Tuning a Helical Minibinder Against a PIN Domain

The starting design is a 90-residue minibinder that rests three helices against a PIN domain-containing protein from Methanosarcinales. No experimental affinity data support what follows: the structures and outcomes are all predictions.

Target sequence: MNNLKQEIIPPDSDVFIDSNIFTYHLLGHKRYRDSVKDFLIKIESGIYTGYINEVVVSEVYHNFIRVIICDKFNIQPVDFIRFIKPNPEAIAEVDLSKVTAILSMKNLQLIHGIKIDMVEENMKMYNLLSSDAIHLSSCKLQNIEYMATNDSDFERVDFLNLWMP

Starting binder: MKKYNLDDDAEYDAYVARYFEVLEEEAKEAAKTATSRQDATERALRQAWNKMLALVGDPVALQLVEIEIAGPADEVLEAVADSLLGKHLN

Predicted complex (target, then binder):
């Protein structure tokens, strides 16, 4: 099935989790919602140890807020920033408790810090944009070889084994 | 107008393919009358949104399609649209 992982992740593996896995779960992605839920249960239960970085945290909150606010106020995503700048109080109206809970779940570790020259190296070596290169840098720093992501750009990275939803 | 059932994998794939077609069509149209490259990009995204939303009636599902296409950053979808626009500028 096209929405199943390319690799089977062994029990007790360390897995870096891209923001789209959380985003699809939180917002109910029509195609991937069941697959990402089953994966996240394996993190919570301790079958896998999950890893994220601060960029993932930023991406999940941002996308959750954008989707909720754009839906609530009938705003097109291209106009989100133009709406939110004069209306920042809309942010406080969003219930973020489910986002905070999933990003704070048991067996999920937050990686801090990066090496700047490693980010540049990853961008050049793998033709990745900066956010993806930072994710890869986090994987290298923690010796993580498994990544859960729906982003096919990571297929270029030969040392990673991708779980795709 | 054609409607898509996004719970069906084949219709989901067709919807995503249709999104790229519509976005490119709208980029071509916007390029004819836009006052700037940024204006053309925003017009294309607005028109693609309107047309694609009409096909499914679910703005959250459409936003998730856009996030899937472009990733989590706001500016990447704009860059995709701008790239399509660049193919058709004279």
């Amino acid at each position: 099935m096209n929405n199943l992982k390319q690799e089977i992740i062994p029990p007790d593996s360390d897995v870096f989790i891209d923001s789209n896995i959380f985003t699809y779960h939180l917002l109910g992605h029509k195609r991937y919602r069941d697959s990402v839920k089953d994966f996240l249960i394996k993190i919570e239960s301790g079958i896998y140890t999950g890893y994220i970085n601060e960029v993932v945290v930023s991406e999940v909150y941002h996308n959750f807020i954008r989707v909720i606010i754009c839906d609530k106020f009938n705003i097109q995503p291209v106009d989100f920033i133009r709406f939110i700048k004069p209306n920042p109080e809309a942010i406080a109206e969003v219930d973020l408790s489910k986002v905070t809970a999933i990003l704070s779940m048991k067996n999920l570790q937050l990686i801090h810090g990066i090496k700047i020259d490693m980010v540049e190296e990853n961008m050049k070596m793998y033709n990745l944009l900066s956010s993806d290169a930072i994710h890869l840098s986090s994987c290298k720093l923690q010796n993580i070889e498994y990544m859960a992501t729906n982003d096919s750009d990571f297929e270029r990275v030969d040392f990673l084994n991708l779980w795709m939803p | 107008m054609k409607k898509y059932n996004l719970d069906d994998d084949a219709e989901y794939d067709a919807y995503v393919a249709r999104y790229f077609e519509v976005l490119e069509e709208e980029a071509k149209e916007a390029a004819k009358t836009a006052t700037s490259r940024q204006d053309a990009t925003e017009r294309a995204l607005r028109q693609a949104w309107n047309k694609m939303l009409a096909l499914v009636g679910d703005p959250v599902a459409l936003q998730l399609v856009e996030i899937e296409i472009a990733g989590p950053a706001d500016e990447v979808l704009e860059a995709v649209a701008d790239s399509l626009l660049g193919k058709h500028l004279n």

The binder's first helix and nearby loops meet a positively charged stretch of the target, comprising Lys30, Arg31 and Arg33. Its second helix covers the target's Gln76 to Arg82. Its third runs from the target's Leu27 and His29 across the helix bearing Asn63, Val67 and Asp71. Each mutant is built on and compared with the best design so far, called the current lead. All edits are to the binder.

The first mutant combines R46N, L64A and E66R. Arg46 lies against the target's Gln76 and Val78 and forms a salt bridge with Asp79, Leu64 rests on the target's Leu27 and His29, and Glu66 grazes its Pro77. Predicted affinity falls sharply, and no reliable pose emerges. Shortening two interface side chains while reversing a charge offers several possible causes.

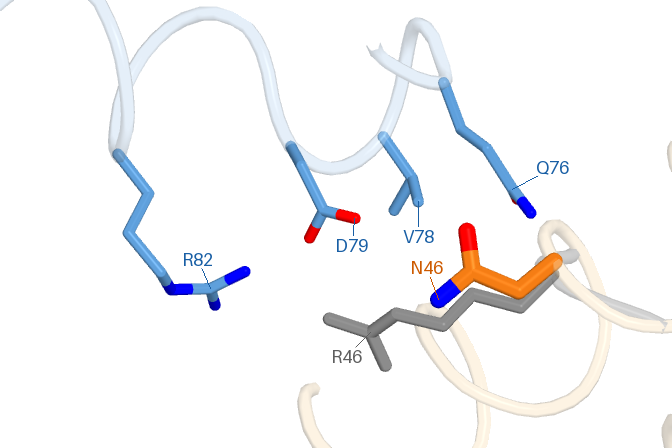
R46N near the target's Gln76, Val78, Asp79 and Arg82, overlaid on the earlier pose, with the old side chain gray, the new one orange and target residues blue. Only one of the repeated predictions is pictured each time, with dashes for its possible hydrogen bonds; only those that persist from model to model count as bonds in the text.

Next come D13E, V60L and L64E. Asp13 pairs with the target's Arg31, Val60 sits against its Val67 and Asp71, and Leu64 covers its Leu27. The mutant scores below the current lead. Glu13 loses the salt bridge despite keeping the charge, and Leu60 makes only faint contact. Glu64 hydrogen-bonds at the target's His29 and Lys30 but leaves Leu27, suggesting that polar contacts replace this hydrophobic one poorly.

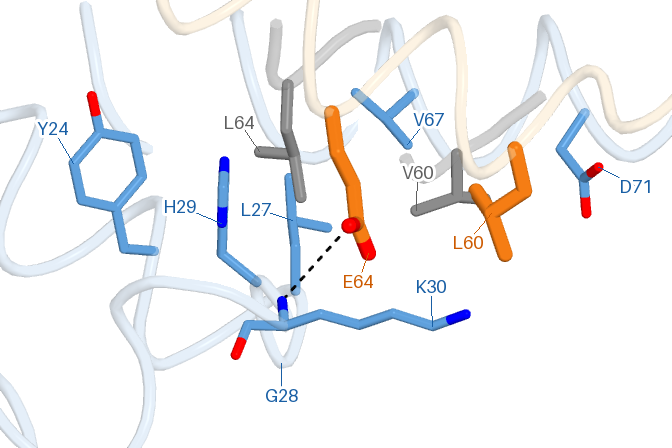
L64E and V60L with the target's Leu27, His29, Lys30, Val67 and Asp71.

P59L and E66R change third-helix residues that only brush the target, at Asp71 and Pro77 respectively. Predicted affinity falls steeply, again without a dependable pose. Such light contacts do not explain the loss. E66R is common to both unsettled mutants, but is never tested alone.

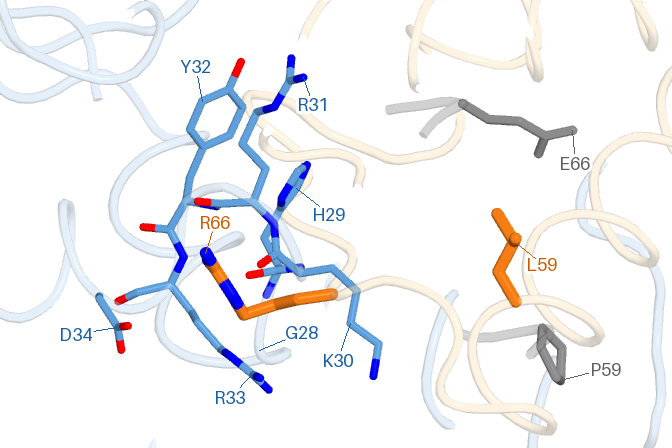
P59L and E66R overlaid on the earlier pose, with the target's Gly28 through Asp34 drawn.

R46K, E66F and E68M alter the partner of the target's Asp79, the residue beside its Pro77, and a glutamate that hydrogen-bonds to its His29 and Tyr32. This combination scores below the current lead. Lys46 keeps arginine's contacts, while Phe66 finds no steady partner. Met68 trades the glutamate's bonds for a backbone bond to the target's Asn20, a plausible source of the loss.

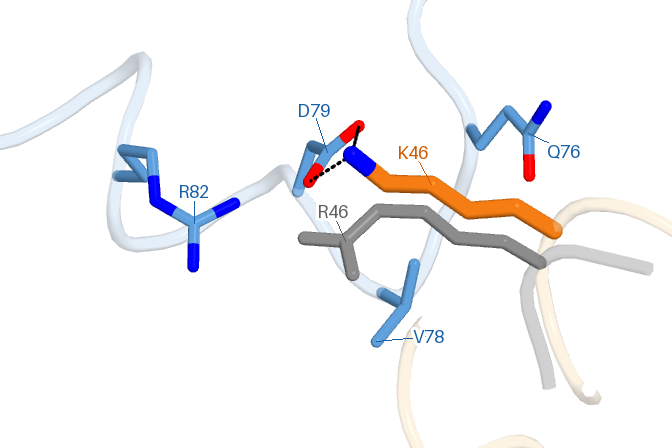
R46K beside the target's Gln76, Val78, Asp79 and Arg82.

Y12T is paired with P72S. Tyr12 hydrogen-bonds to the target's His29 and leans on Arg31, while Pro72 touches the target's Glu59 and bonds through its backbone to Asn63. Predicted affinity rises, and this mutant becomes the current lead. Thr12 retains only the Arg31 contact, Ser72 has no steady partner, and the binder's Leu6, Asp7 and Ala61 loosen from the target. The contacts do not explain the gain, although serine may suit a helix better than proline does.

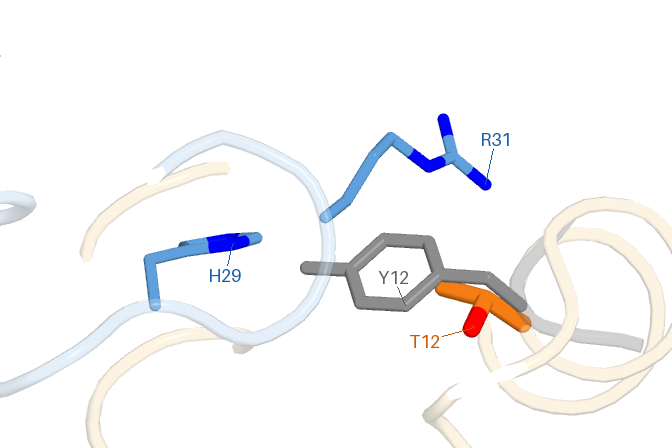
Y12T with the target's His29 and Arg31.

In the L6Y, L45V and W49H mutant, the residues replaced are Leu6, now grazing the target's Lys30, Leu45 on its Val78, and Trp49 on its Gln76 and Pro77. Predicted affinity falls. Tyr6 settles against Lys30, but the binder's Asp58 loses its salt bridge to that lysine. Val45 and His49 keep their partners, though these smaller side chains probably bury less surface.

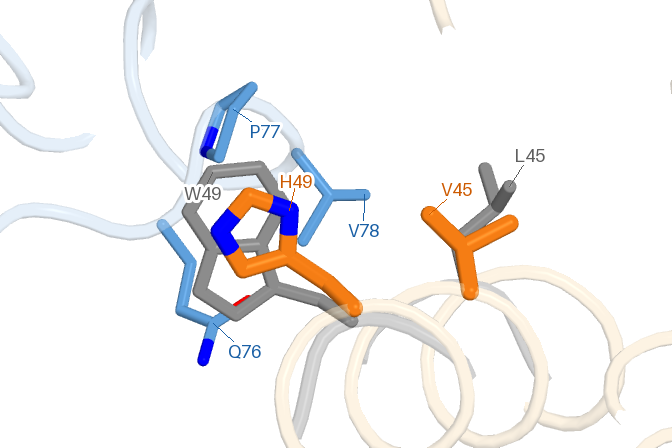
W49H and L45V against the target's Gln76, Pro77 and Val78.

E42A and I67V both shorten side chains. Glu42 contacts the target's Val78 and pairs with Arg82, and Ile67 lies on the target's Asn63. The result scores far below the current lead. Ala42 has no salt bridge, and both new residues scarcely reach the target. Lost charge pairing and looser packing may each contribute.

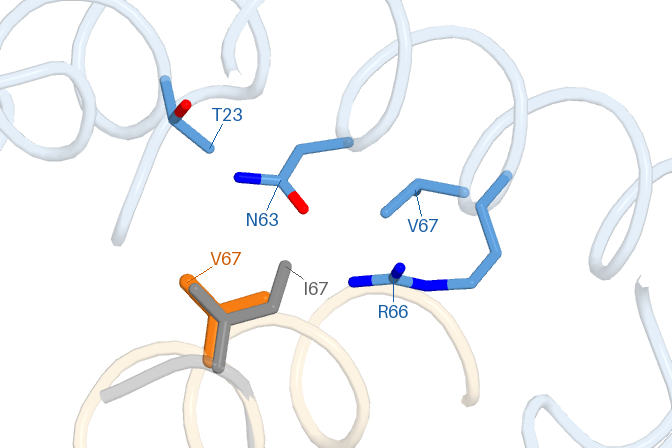
I67V among the target's Thr23, Asn63, Arg66 and Val67.

A31V, P59S and L84D lie mostly outside the interface. Ala31 and Leu84 have no steady target contact, and Pro59 just reaches the target's Asp71. The mutant scores above the current lead and replaces it, carrying Thr12 and Ser72 along. Contacts are essentially unchanged, so any benefit may lie in the binder's own fold, and no single edit can be credited.

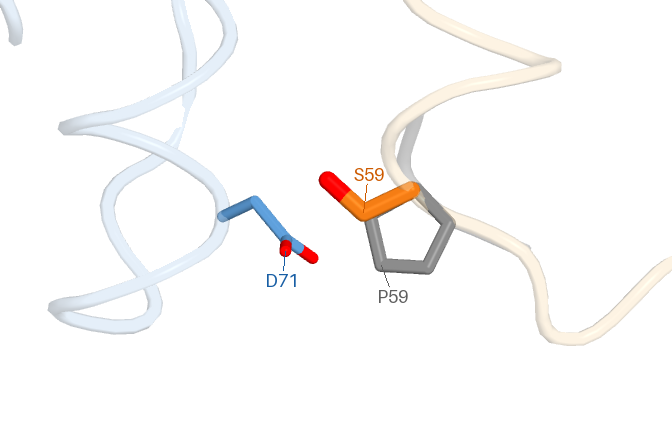
P59S next to the target's Asp71.

D13R and E42Q replace the acidic partners of the target's Arg31 and Arg82. Predicted affinity falls a long way. Gln42 still touches Val78, but both salt bridges vanish, as does the backbone bond from the binder's Asp9 to Arg31. Arg13 is probably repelled by the arginine that aspartate attracted.

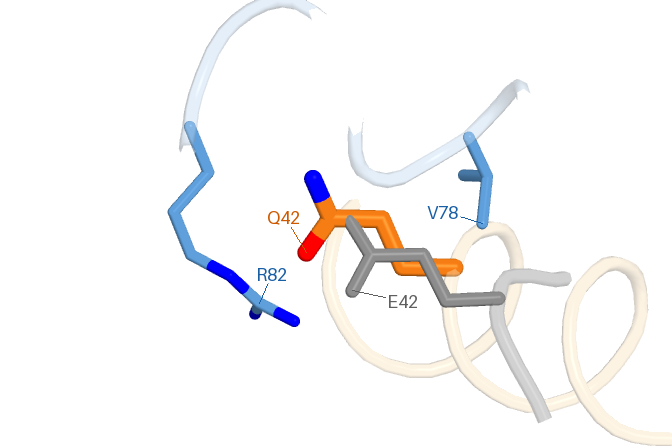
E42Q with the target's Val78 and Arg82.

The following mutant carries T12I, R46K and A61G. Thr12 rests on the target's Arg31, Arg46 pairs with its Asp79, and Ala61 skims its Lys30. It scores well below the current lead. Ile12 and Lys46 preserve their contacts and Gly61 loses only a marginal one, so the interface offers little explanation. Glycine may destabilize the third helix, or lysine may be an imperfect substitute for arginine.

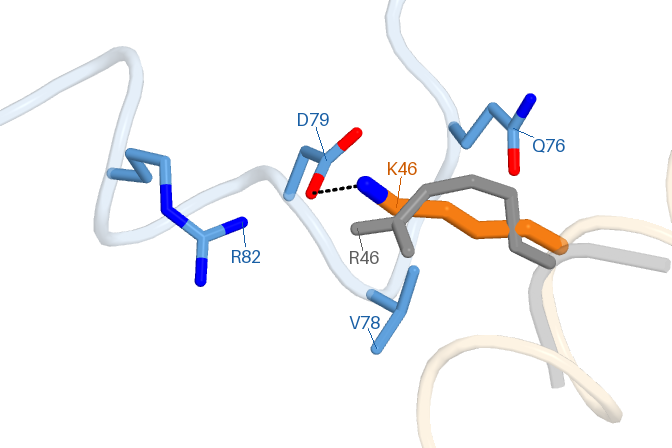
R46K and the surrounding target residues Gln76, Val78, Asp79 and Arg82.

D13P and L45D act on Asp13, bridged to the target's Arg31, and Leu45, seated on its Val78. A large fall in predicted affinity follows. Pro13 hardly meets Arg31, and the binder's Asp9 also loses its bonds there, perhaps because proline distorts the first helix. Asp45 only grazes Gln76 and Val78, as expected of a short, charged residue facing a hydrophobic one.

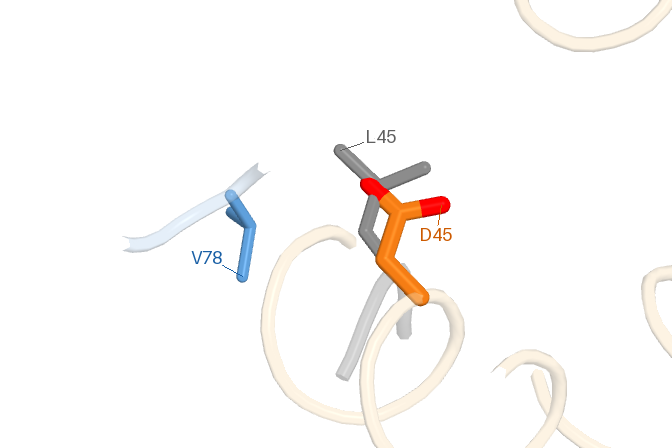
L45D opposite the target's Val78.

S59P restores the original proline near the target's Asp71. It comes with Q63D, which replaces a glutamine that touches the target's Val67 and Pro77 and hydrogen-bonds to the Val67 backbone. Predicted affinity holds about level, and the current lead stays. Asp63 keeps the packing and exchanges the hydrogen bond for a salt bridge with the target's Arg66, apparently an even trade. The result also suggests that Ser59 is not essential to the earlier gain.

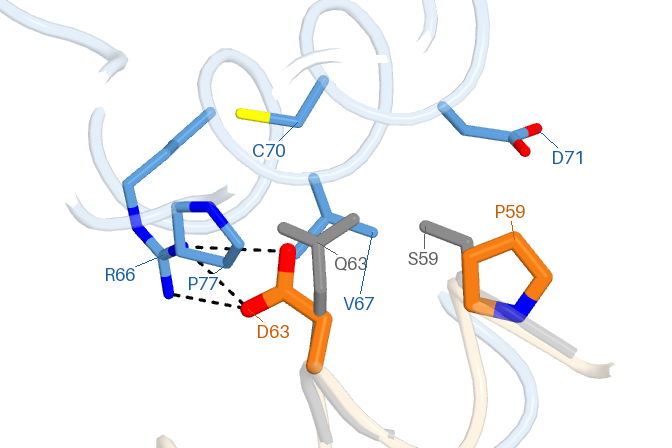
Q63D and S59P with the target's Arg66, Val67, Cys70, Asp71 and Pro77.

D9L, D13A and R46D change both aspartates that hold the target's Arg31, along with the arginine paired to its Asp79. The mutant scores far below the current lead. Leu9 and Ala13 leave Arg31 without those salt bridges. Asp46 hydrogen-bonds to the target's Gln76 but brings negative charge close to Asp79, so both patches probably suffer electrostatically.

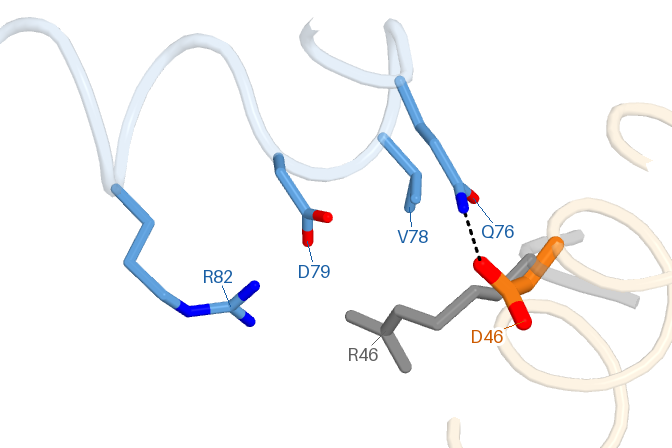
R46D facing the target's Gln76, Val78, Asp79 and Arg82.

T12M and S59N enlarge the residues beside the target's Arg31 and Asp71. The two designs score about the same, so neither edit is kept. Met12 extends to the target's Lys30, Asn59 sits more closely on Asp71, and the binder's Leu6, Asp7 and Ala61 regain their contacts. Additional contacts at these edges seem to add little.

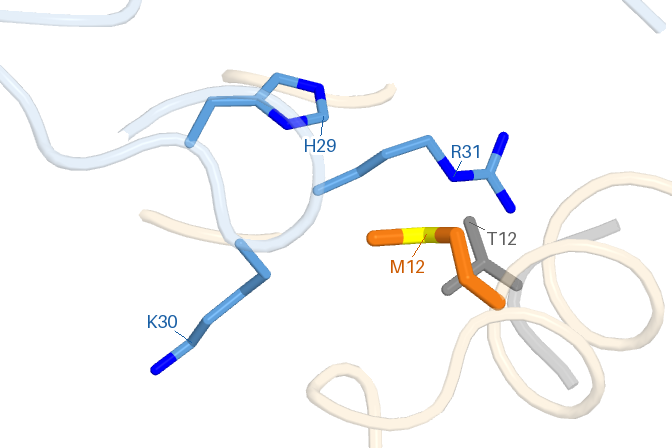
T12M alongside the target's His29, Lys30 and Arg31.

Q63V and L64D replace neighbors in the third helix, one bonded to the target's Val67 backbone and the other lying on its Leu27 and His29. Predicted affinity falls heavily, and the pose shifts. Val63 keeps only its packing on Val67. Asp64 turns to the target's Lys30, which loses its bridge to the binder's Asp58. Losing the leucine probably helps unseat the helix.

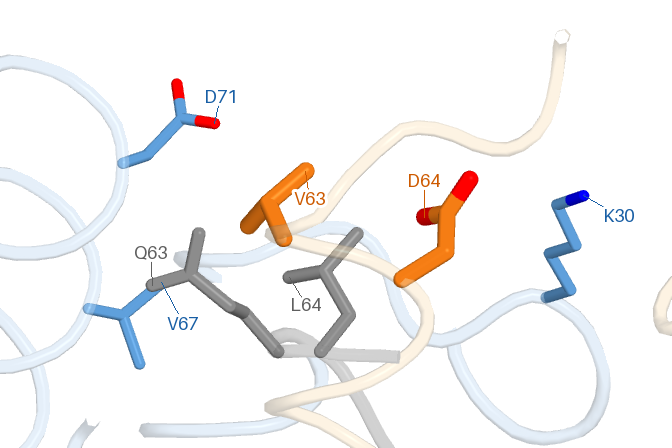
Q63V and L64D with the target's Lys30, Val67 and Asp71, the old binder overlaid on the new pose.

R46I, Q63M and E68D alter polar links to the target's Asp79, its Val67 backbone, and its His29 and Tyr32, respectively. This mutant scores much lower than the current lead. Ile46 retains packing but no salt bridge. Met63 spreads onto the target's Cys70 and Asp71 without the hydrogen bond, and the shorter Asp68 keeps His29 but swaps Tyr32 for Tyr24. Broader packing apparently cannot repay the lost polar links.

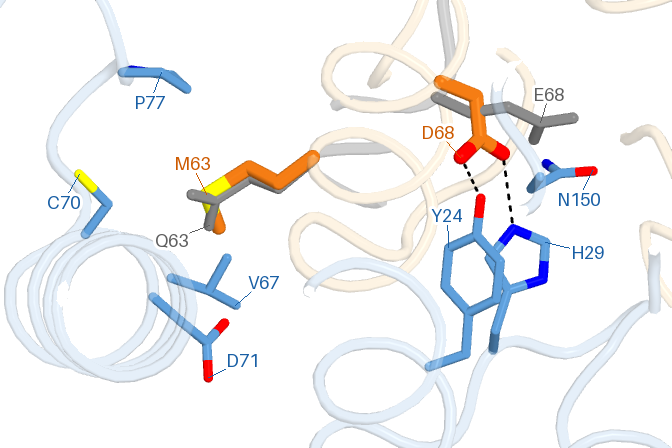
Q63M and E68D with the target's Tyr24, His29, Val67, Cys70, Asp71 and Pro77.

Q63M is also tried with L64K, again changing the residues on the target's Val67 and Leu27. The fall in predicted affinity is large. Met63 packs as before, while Lys64 touches Leu27 and bonds to the backbone there and at Gly28, but leaves His29. The binder's Asp58 loses its salt bridge too. Like the acidic replacements, lysine seems a poor match for a site that suits leucine.

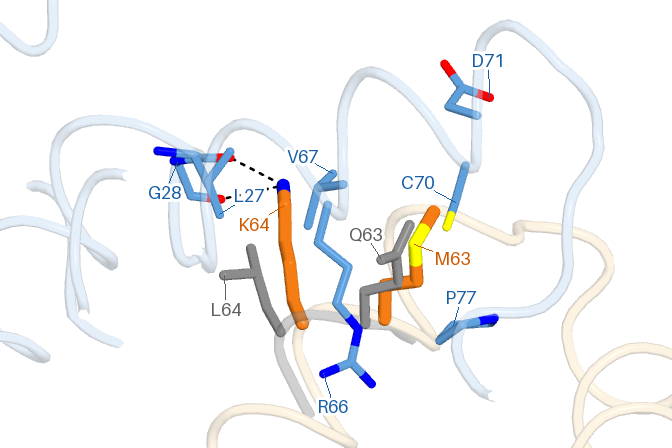
Q63M and L64K with the target's Leu27, Gly28, Val67, Cys70, Asp71 and Pro77.

T12S, R46N and L64S shrink residues that contact the target's Arg31, Asp79 and Leu27, respectively. The mutant scores far below the current lead, and its placement is uncertain. It echoes the first mutant, where asparagine at 46 also accompanies a small residue at 64, suggesting that these two positions together help fix the pose.

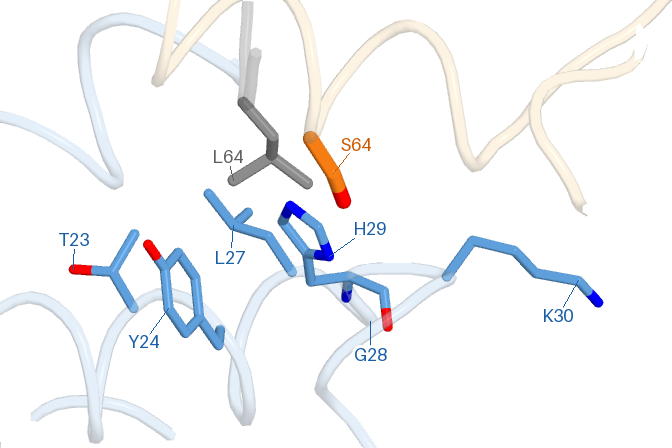
L64S near the target's Thr23, Tyr24, Leu27, His29 and Lys30.

The best design overall carries Y12T, A31V, P59S, P72S and L84D. It scores above the starting design, and its interface is predicted with confidence.

Final binder: MKKYNLDDDAETDAYVARYFEVLEEEAKEAVKTATSRQDATERALRQAWNKMLALVGDSVALQLVEIEIAGSADEVLEAVADSDLGKHLN

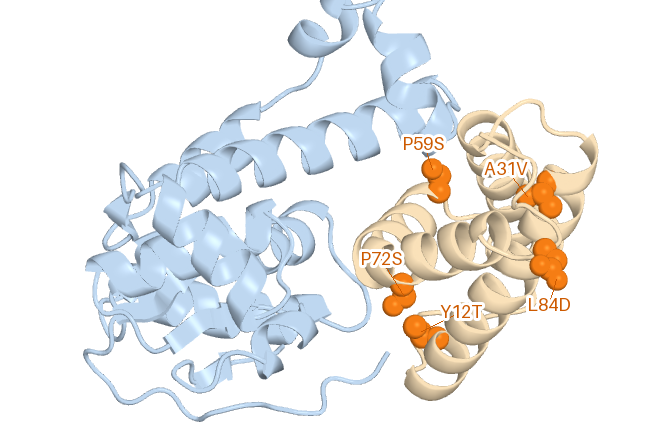
The final complex, with the target pale blue, the binder pale orange and side chains that differ from the start as orange spheres.

For this target, the predictions favor acidic binder residues facing its positive charges: Asp9 and Asp13 at Arg31, Glu42 at Arg82, and Asp58 at Lys30. Arg46 supplies the opposite pairing with the target's Asp79. Hydrophobic bulk is favored at Leu45 and Trp49, over the target's Gln76 to Val78, and at Leu64, over its Leu27 and His29. The binder's Val60 and Ile67 complete the packing, while Asn50 and Glu68 provide hydrogen bonds. Position 63 appears to want a polar partner for the target, either glutamine or aspartate, whereas positions 12 and 59 allow some variety.

Because edits always come in groups, these assignments remain inferences. The predictions argue against removing or reversing the paired charges, placing small or charged residues at 64, introducing proline at 13 or glycine at 61, and using arginine at 66. They favor keeping the central contacts intact and making changes around the edges.